# Fitting an antibody to a charged surface of an XRE family regulator

How does an antibody grip a surface where positive and negative side chains lie among aromatic rings and exposed backbone? Covering a polar group strips away its water, so the binder must offer something in return. That is the problem posed by this patch of helices and loops on an XRE family transcriptional regulator from Natronospirillum.

Target sequence: MDDRKDPTPVDPPKTSFQQRLRTLIGERTVSGFARHVGLSESLVRKYLQGSEPTLSKARQIARRCDVSIDWLAGDQSASRR

Starting antibody Fv: VH: QVQLQQSGPELVRPGASVKMSCKASGYTFTNDQMHWVKQRPGQALEWIGMIISGDGYTTLNQKFRGKATLNVDKSSNTAYMQLSSLTSEDSAVYYCARLYDDNNYWGQGTTLTVSS VL: DIQMTQSPASLSASVGETVTITCRASENINDFVTWYQQKQGKSPQLLVYNANNLAEGVPSRFSGSGSGTQFSLKINSLQPEDFGGYFCQHDKDSPRTFGGGTKLEVK

Every structure and outcome here is computed by a predictive model rather than measured, and real binding may differ. Numbering runs sequentially along each chain, without an antibody numbering scheme. Antibody residues are marked heavy or light, and all others belong to the target.

## Light p.Asn50Gln/p.Ser94Tyr

Would light p.Asn50Gln/p.Ser94Tyr help or hurt the predicted interaction? Hurt, badly, so the starting design remains the running best.

Light Asn50 in CDR-L2 only grazes Arg35 and Arg64, while light Ser94 in CDR-L3 hydrogen-bonds to Asp66. The variant cannot be placed reliably on the target. Losing the small hydrogen-bond donor is a plausible cause, but this step does not separate the substitutions.

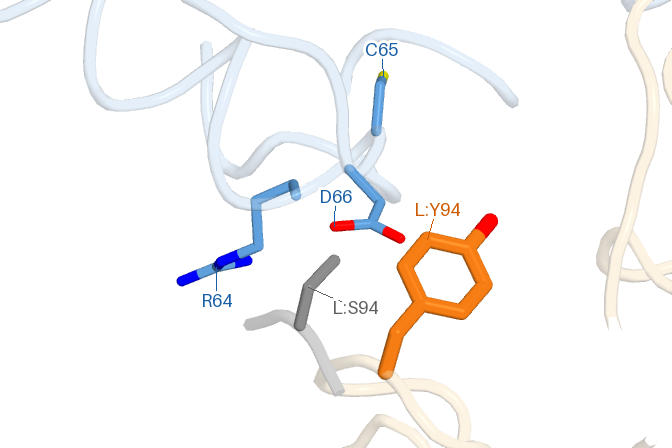
Light p.Ser94Tyr, with the old side chain gray, the new one orange, and target Arg64, Cys65 and Asp66 blue. Here and below, any dashes link polar atoms that lie close in one sampled model; a bond that most other predictions lack is treated as absent in the text.

## Heavy p.Tyr100Phe

Is any binding benefit expected from heavy p.Tyr100Phe? No benefit, no harm, and the running best stands.

Heavy Tyr100 in CDR-H3 rests against Arg28. Without its hydroxyl, the ring also meets Phe33 and His36. Elsewhere, heavy Asp32 gains a salt bridge to Arg28 and heavy Asp55 loses its hydrogen bond to Trp71, so gains and losses may cancel.

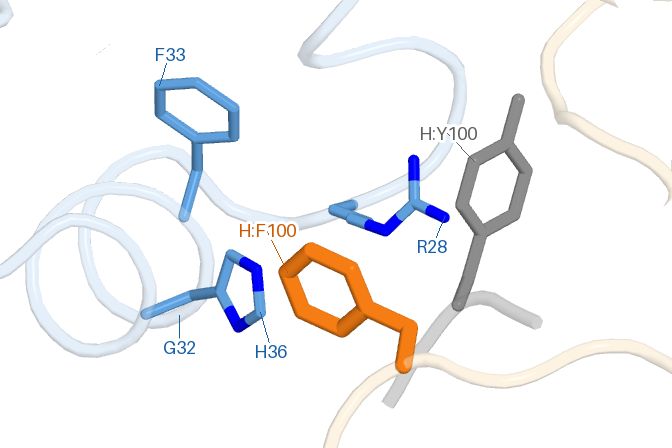
Heavy p.Tyr100Phe beside target Arg28, Gly32, Phe33 and His36.

## Light p.Arg96Lys

Is predicted binding diminished in the light p.Arg96Lys variant? No; it is enhanced, and this becomes the running best.

Both side chains form a salt bridge from CDR-L3 to Asp66. With lysine, heavy Tyr57 reaches Ser79 and heavy Tyr100 reaches His36, while framework heavy Trp47 leaves Asp66. Perhaps the more compact charged group lets its neighbours settle better.

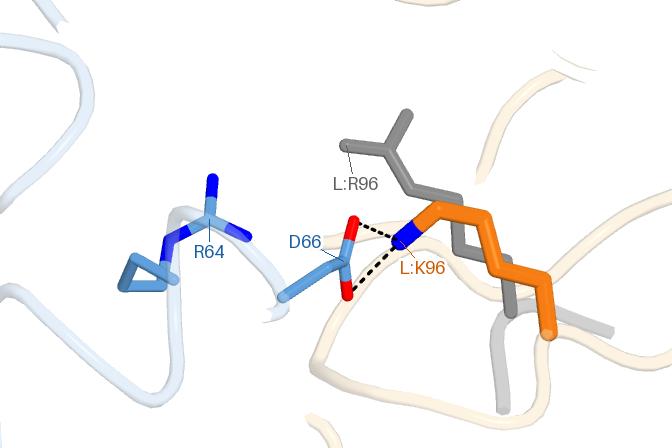
Light p.Arg96Lys with target Arg64 and Asp66.

## Heavy p.Gln33Trp

Compared with the running best, does heavy p.Gln33Trp improve binding? No, predicted binding declines sharply, and glutamine stays.

In the running best, heavy Gln33 in CDR-H1 hydrogen-bonds to the backbone of Cys65. With tryptophan, no trustworthy arrangement of the complex emerges. A broad, rigid indole probably fits poorly where a flexible polar chain reaches toward backbone.

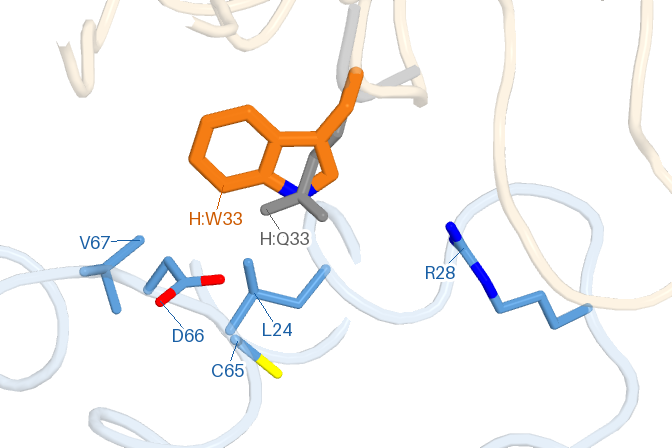
Heavy p.Gln33Trp among target Leu24, Arg28, Cys65, Asp66 and Val67.

## Heavy p.Asn31Tyr/p.Tyr100Glu and light p.Phe32Gly

Is it true that heavy p.Asn31Tyr/p.Tyr100Glu with light p.Phe32Gly would leave binding unaffected? No, modelled binding drops steeply, and none is kept.

Beforehand, heavy Asn31 touches Thr23, and light Phe32 in CDR-L1 lies against Arg64. Heavy Tyr100 contacts Arg28 and His36 and hydrogen-bonds to the Gly32 backbone. The variant's placement is too uncertain to read. Stripping aromatic rings from the target's arginines could be costly, though no single substitution can be blamed.

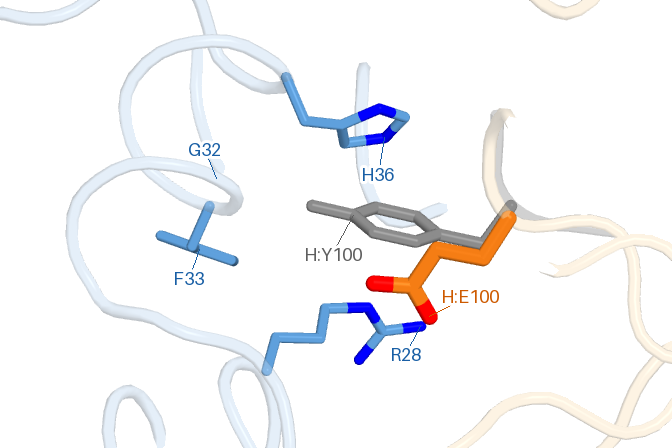
Heavy p.Tyr100Glu, overlaid on the earlier design's pose, with target Arg28, Gly32, Phe33 and His36.

## Heavy p.Tyr57Asp/p.Thr58Ser/p.Thr59Ser

What is your verdict on heavy p.Tyr57Asp/p.Thr58Ser/p.Thr59Ser: help, hindrance or neither? A severe hindrance to predicted binding, so the running best holds.

In CDR-H2, heavy Tyr57 covers Val67, Trp71, Ala78 and Ser79 and hydrogen-bonds to the Ser68 backbone. Heavy Thr58 and heavy Thr59 bond to the backbones of Arg81 and Asp66, respectively. The variant finds no dependable position, plausibly because a short carboxylate cannot replace the ring's broad surface.

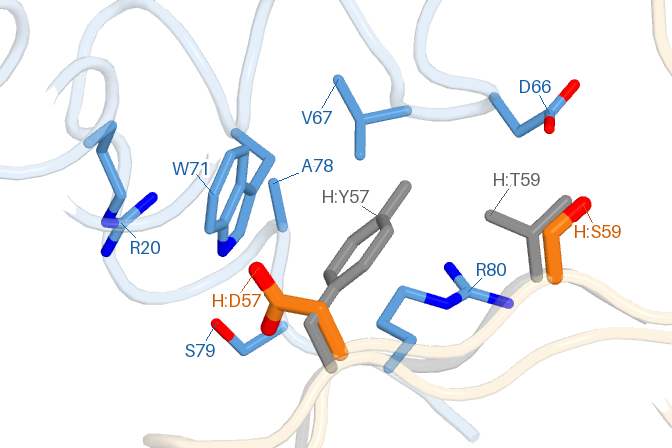
Heavy p.Tyr57Asp/p.Thr59Ser, overlaid on the earlier design's pose, near target Asp66, Val67, Trp71 and Ser79.

## Heavy p.Gln33Arg/p.Asp55Met and light p.Asp93Gln

Would heavy p.Gln33Arg/p.Asp55Met with light p.Asp93Gln help or hurt? Help, the prediction says, and all three enter the running best.

Heavy Arg33 hydrogen-bonds to the backbone of Leu24 in place of Cys65, despite sitting near the positive Arg28. Heavy Met55 trades a hydrogen bond to Trp71 for packing against it. Light Gln93 largely gives up the contact with Arg63, and heavy Asn31 picks up Gly26 and Glu27. Arginine's reach may be useful, but the credit belongs to the set.

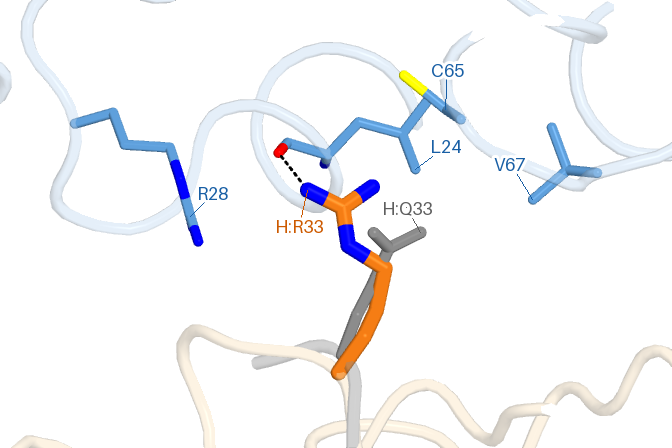
Heavy p.Gln33Arg with target Leu24, Arg28, Cys65 and Val67.

## Heavy p.Tyr57Arg/p.Tyr100Trp

Any binding benefit from heavy p.Tyr57Arg/p.Tyr100Trp? None. The pair is a large predicted liability and is dropped.

Heavy Tyr57 lies over Val67, Trp71 and Ser79 and hydrogen-bonds to Ser68, while heavy Tyr100 meets Arg28 and His36. The variant yields no credible complex. Charge may be unwelcome at the first position, or tryptophan too bulky for the second.

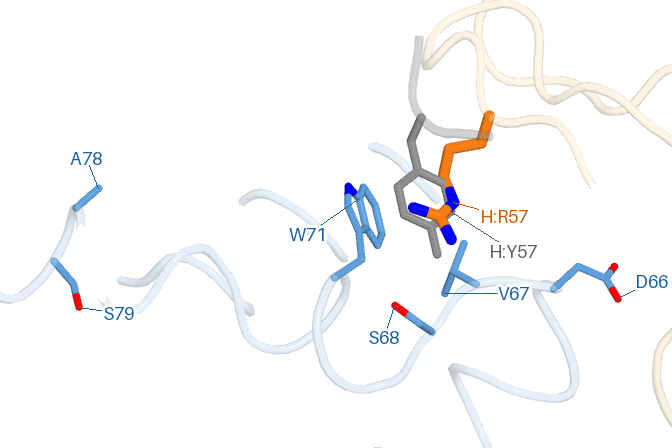
Heavy p.Tyr57Arg near target Val67, Ser68, Trp71 and Ser79.

## Light p.Phe32Met/p.Ser94Asn

Is computed binding diminished with light p.Phe32Met/p.Ser94Asn? Yes, greatly, and neither is carried forward.

Light Met32 still lies against Arg64, but light Asn94 loses serine's hydrogen bond and only brushes Asp66. Although heavy Met55 gains Thr23, light Asp91 now sits close to Asp66, negative beside negative. A poorer setting for that target carboxylate may explain the loss, as may the missing ring.

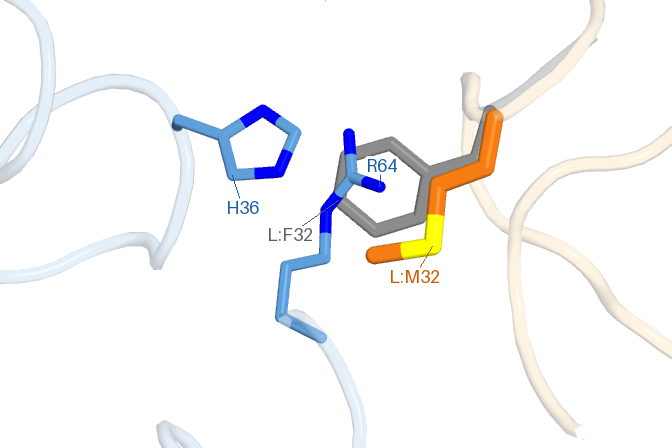
Light p.Phe32Met with target His36 and Arg64.

## Heavy p.Thr59Pro

Does the heavy p.Thr59Pro version improve on the running best? No, expected binding declines, and threonine stays.

Heavy Thr59 hydrogen-bonds to the Asp66 backbone, whereas proline has no donor and scarcely meets that residue. Heavy Asn31 also moves from Gly26 and Glu27 to Thr23. A new salt bridge from heavy Asp101 to Arg64 apparently fails to compensate.

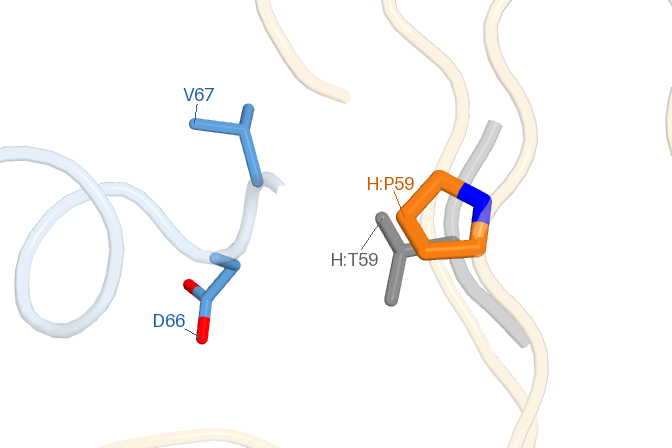
Heavy p.Thr59Pro beside target Asp66 and Val67.

## Heavy p.Met55Asp/p.Tyr100Phe

Is it true that heavy p.Met55Asp/p.Tyr100Phe would leave binding unaffected? No, predicted binding rises, giving a new running best.

Heavy position 55 returns to aspartate and stays against Trp71. Heavy Phe100 keeps Arg28 and His36 and adds Phe33, a natural partner for a nonpolar ring. Yet that substitution alone is neutral in the second step, so the gain may come from the restored aspartate, the changed background or their combination.

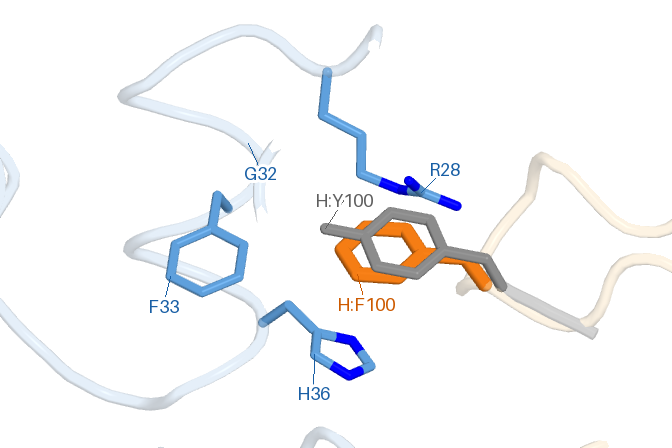
Heavy p.Tyr100Phe with target Arg28, Gly32, Phe33 and His36.

## Heavy p.Tyr27Arg/p.Phe29Trp/p.Asp101Thr

Is heavy p.Tyr27Arg/p.Phe29Trp/p.Asp101Thr a help, a hindrance or neither? A major hindrance to modelled binding, and the set is discarded.

Heavy positions 27 and 29 hardly meet the target before or after. Heavy Thr101 keeps aspartate's contacts with His36 and adds a backbone hydrogen bond. The losses appear in CDR-H1, where heavy Thr28 gives up packing and a backbone hydrogen bond with Glu27, and heavy Asn31 leaves Gly26. This suggests that the substitutions in that loop disturb its shape.

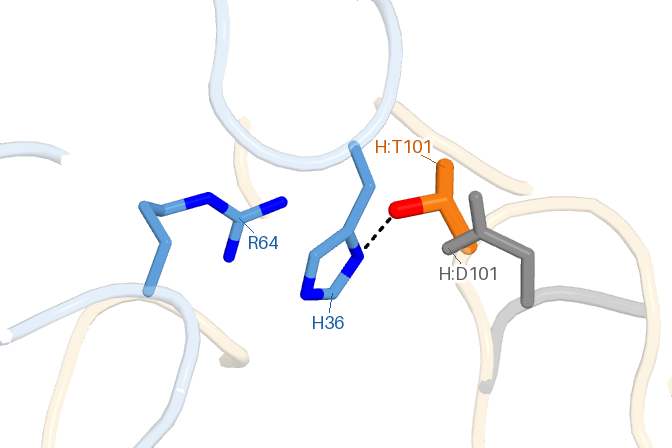
Heavy p.Asp101Thr with target His36 and Arg64.

## Heavy p.Asp32Thr/p.Phe100Leu and light p.Ser94Ile

Would heavy p.Asp32Thr/p.Phe100Leu with light p.Ser94Ile help or hurt predicted binding? Hurt, so the running best is unchanged.

Heavy Thr32 loses the salt bridge to Arg28, and heavy Leu100 retains Arg28 but not Phe33 or His36. Light Ile94 touches Asp66 without hydrogen-bonding to it. The antibody shifts, pairing heavy Asp101 with Arg28 but separating heavy Thr28 from Glu27. Any of these losses could contribute.

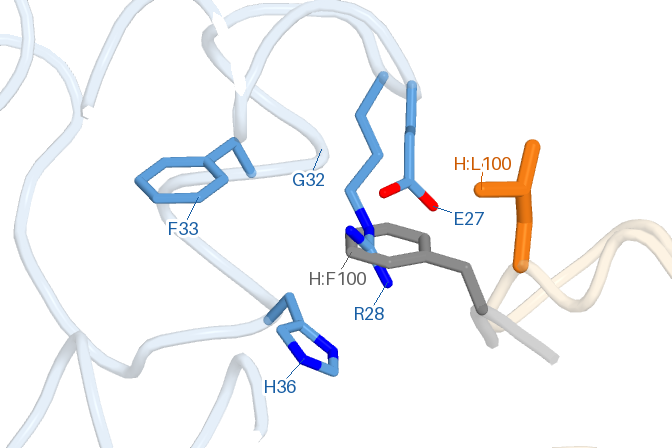
Heavy p.Phe100Leu near target Glu27, Arg28, Phe33 and His36.

## Heavy p.Tyr57Glu/p.Phe100Lys

Any expected binding benefit from heavy p.Tyr57Glu/p.Phe100Lys? None. It is a serious liability, and both rings stay.

Heavy Glu57 still touches Trp71 but loses Val67 and the hydrogen bonds to Ser68. Heavy Lys100 leaves Phe33 and His36 and sets a positive charge against Arg28. The salt bridges from heavy Asp32 to Arg28 and from light Asp91 to Arg64 also vanish. Repulsion and lost packing probably act together.

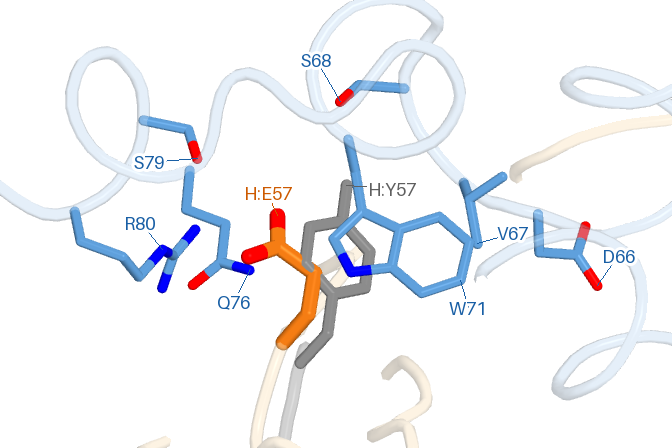
Heavy p.Tyr57Glu near target Asp66, Val67, Ser68 and Trp71.

## Heavy p.Met50Phe and light p.Asp91Asn

Is predicted binding diminished by heavy p.Met50Phe with light p.Asp91Asn? Yes, it is, and the pair is left behind.

Heavy Phe50 rests against Asp66 as methionine does. Light Asn91 keeps its backbone hydrogen bond to Arg64 but, being neutral, loses the salt bridge. Elsewhere, heavy Phe100 leaves Phe33 and heavy Arg98 pairs with Glu27. The missing charge is a reasonable suspect, though it is not tested alone.

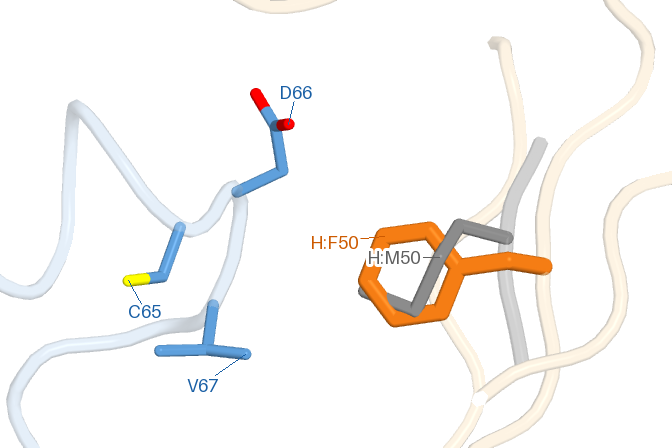
Heavy p.Met50Phe with target Cys65, Asp66 and Val67.

## What does this target want from a binder?

The overall best design comes from the eleventh step and is predicted to bind far better than the start. It carries heavy p.Gln33Arg/p.Tyr100Phe and light p.Asp93Gln/p.Arg96Lys.

Final antibody Fv: VH: QVQLQQSGPELVRPGASVKMSCKASGYTFTNDRMHWVKQRPGQALEWIGMIISGDGYTTLNQKFRGKATLNVDKSSNTAYMQLSSLTSEDSAVYYCARLFDDNNYWGQGTTLTVSS VL: DIQMTQSPASLSASVGETVTITCRASENINDFVTWYQQKQGKSPQLLVYNANNLAEGVPSRFSGSGSGTQFSLKINSLQPEDFGGYFCQHDKQSPKTFGGGTKLEVK

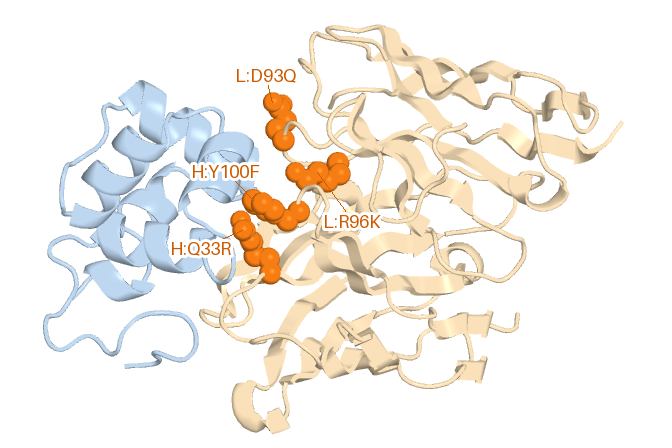
The whole final complex, with the target pale blue, the antibody pale orange, and side chains that differ from the start as orange spheres.

The predictions favor a partner for each of the main target charges. Asp66 takes a salt bridge from light Lys96, the only substitution to help when tried alone, and a hydrogen bond from the small light Ser94. Arg28 and Arg64 each take an acid and a ring: heavy Asp32 and heavy Phe100 for the first, light Asp91 and light Phe32 for the second. Glu27 takes hydrogen bonds from heavy Thr28.

They also favor heavy Tyr57 across Val67, Ser68 and Trp71, and donors that reach target backbone: threonine at heavy 59 and a flexible polar chain such as arginine at heavy 33.

They disfavor tryptophan at heavy 33 and proline at heavy 59. Less certainly, because these substitutions come in groups, they argue against charges at heavy 57 or 100, larger residues at light 94, removing the acids that face the arginines, and altering the residues that appear to shape CDR-H1.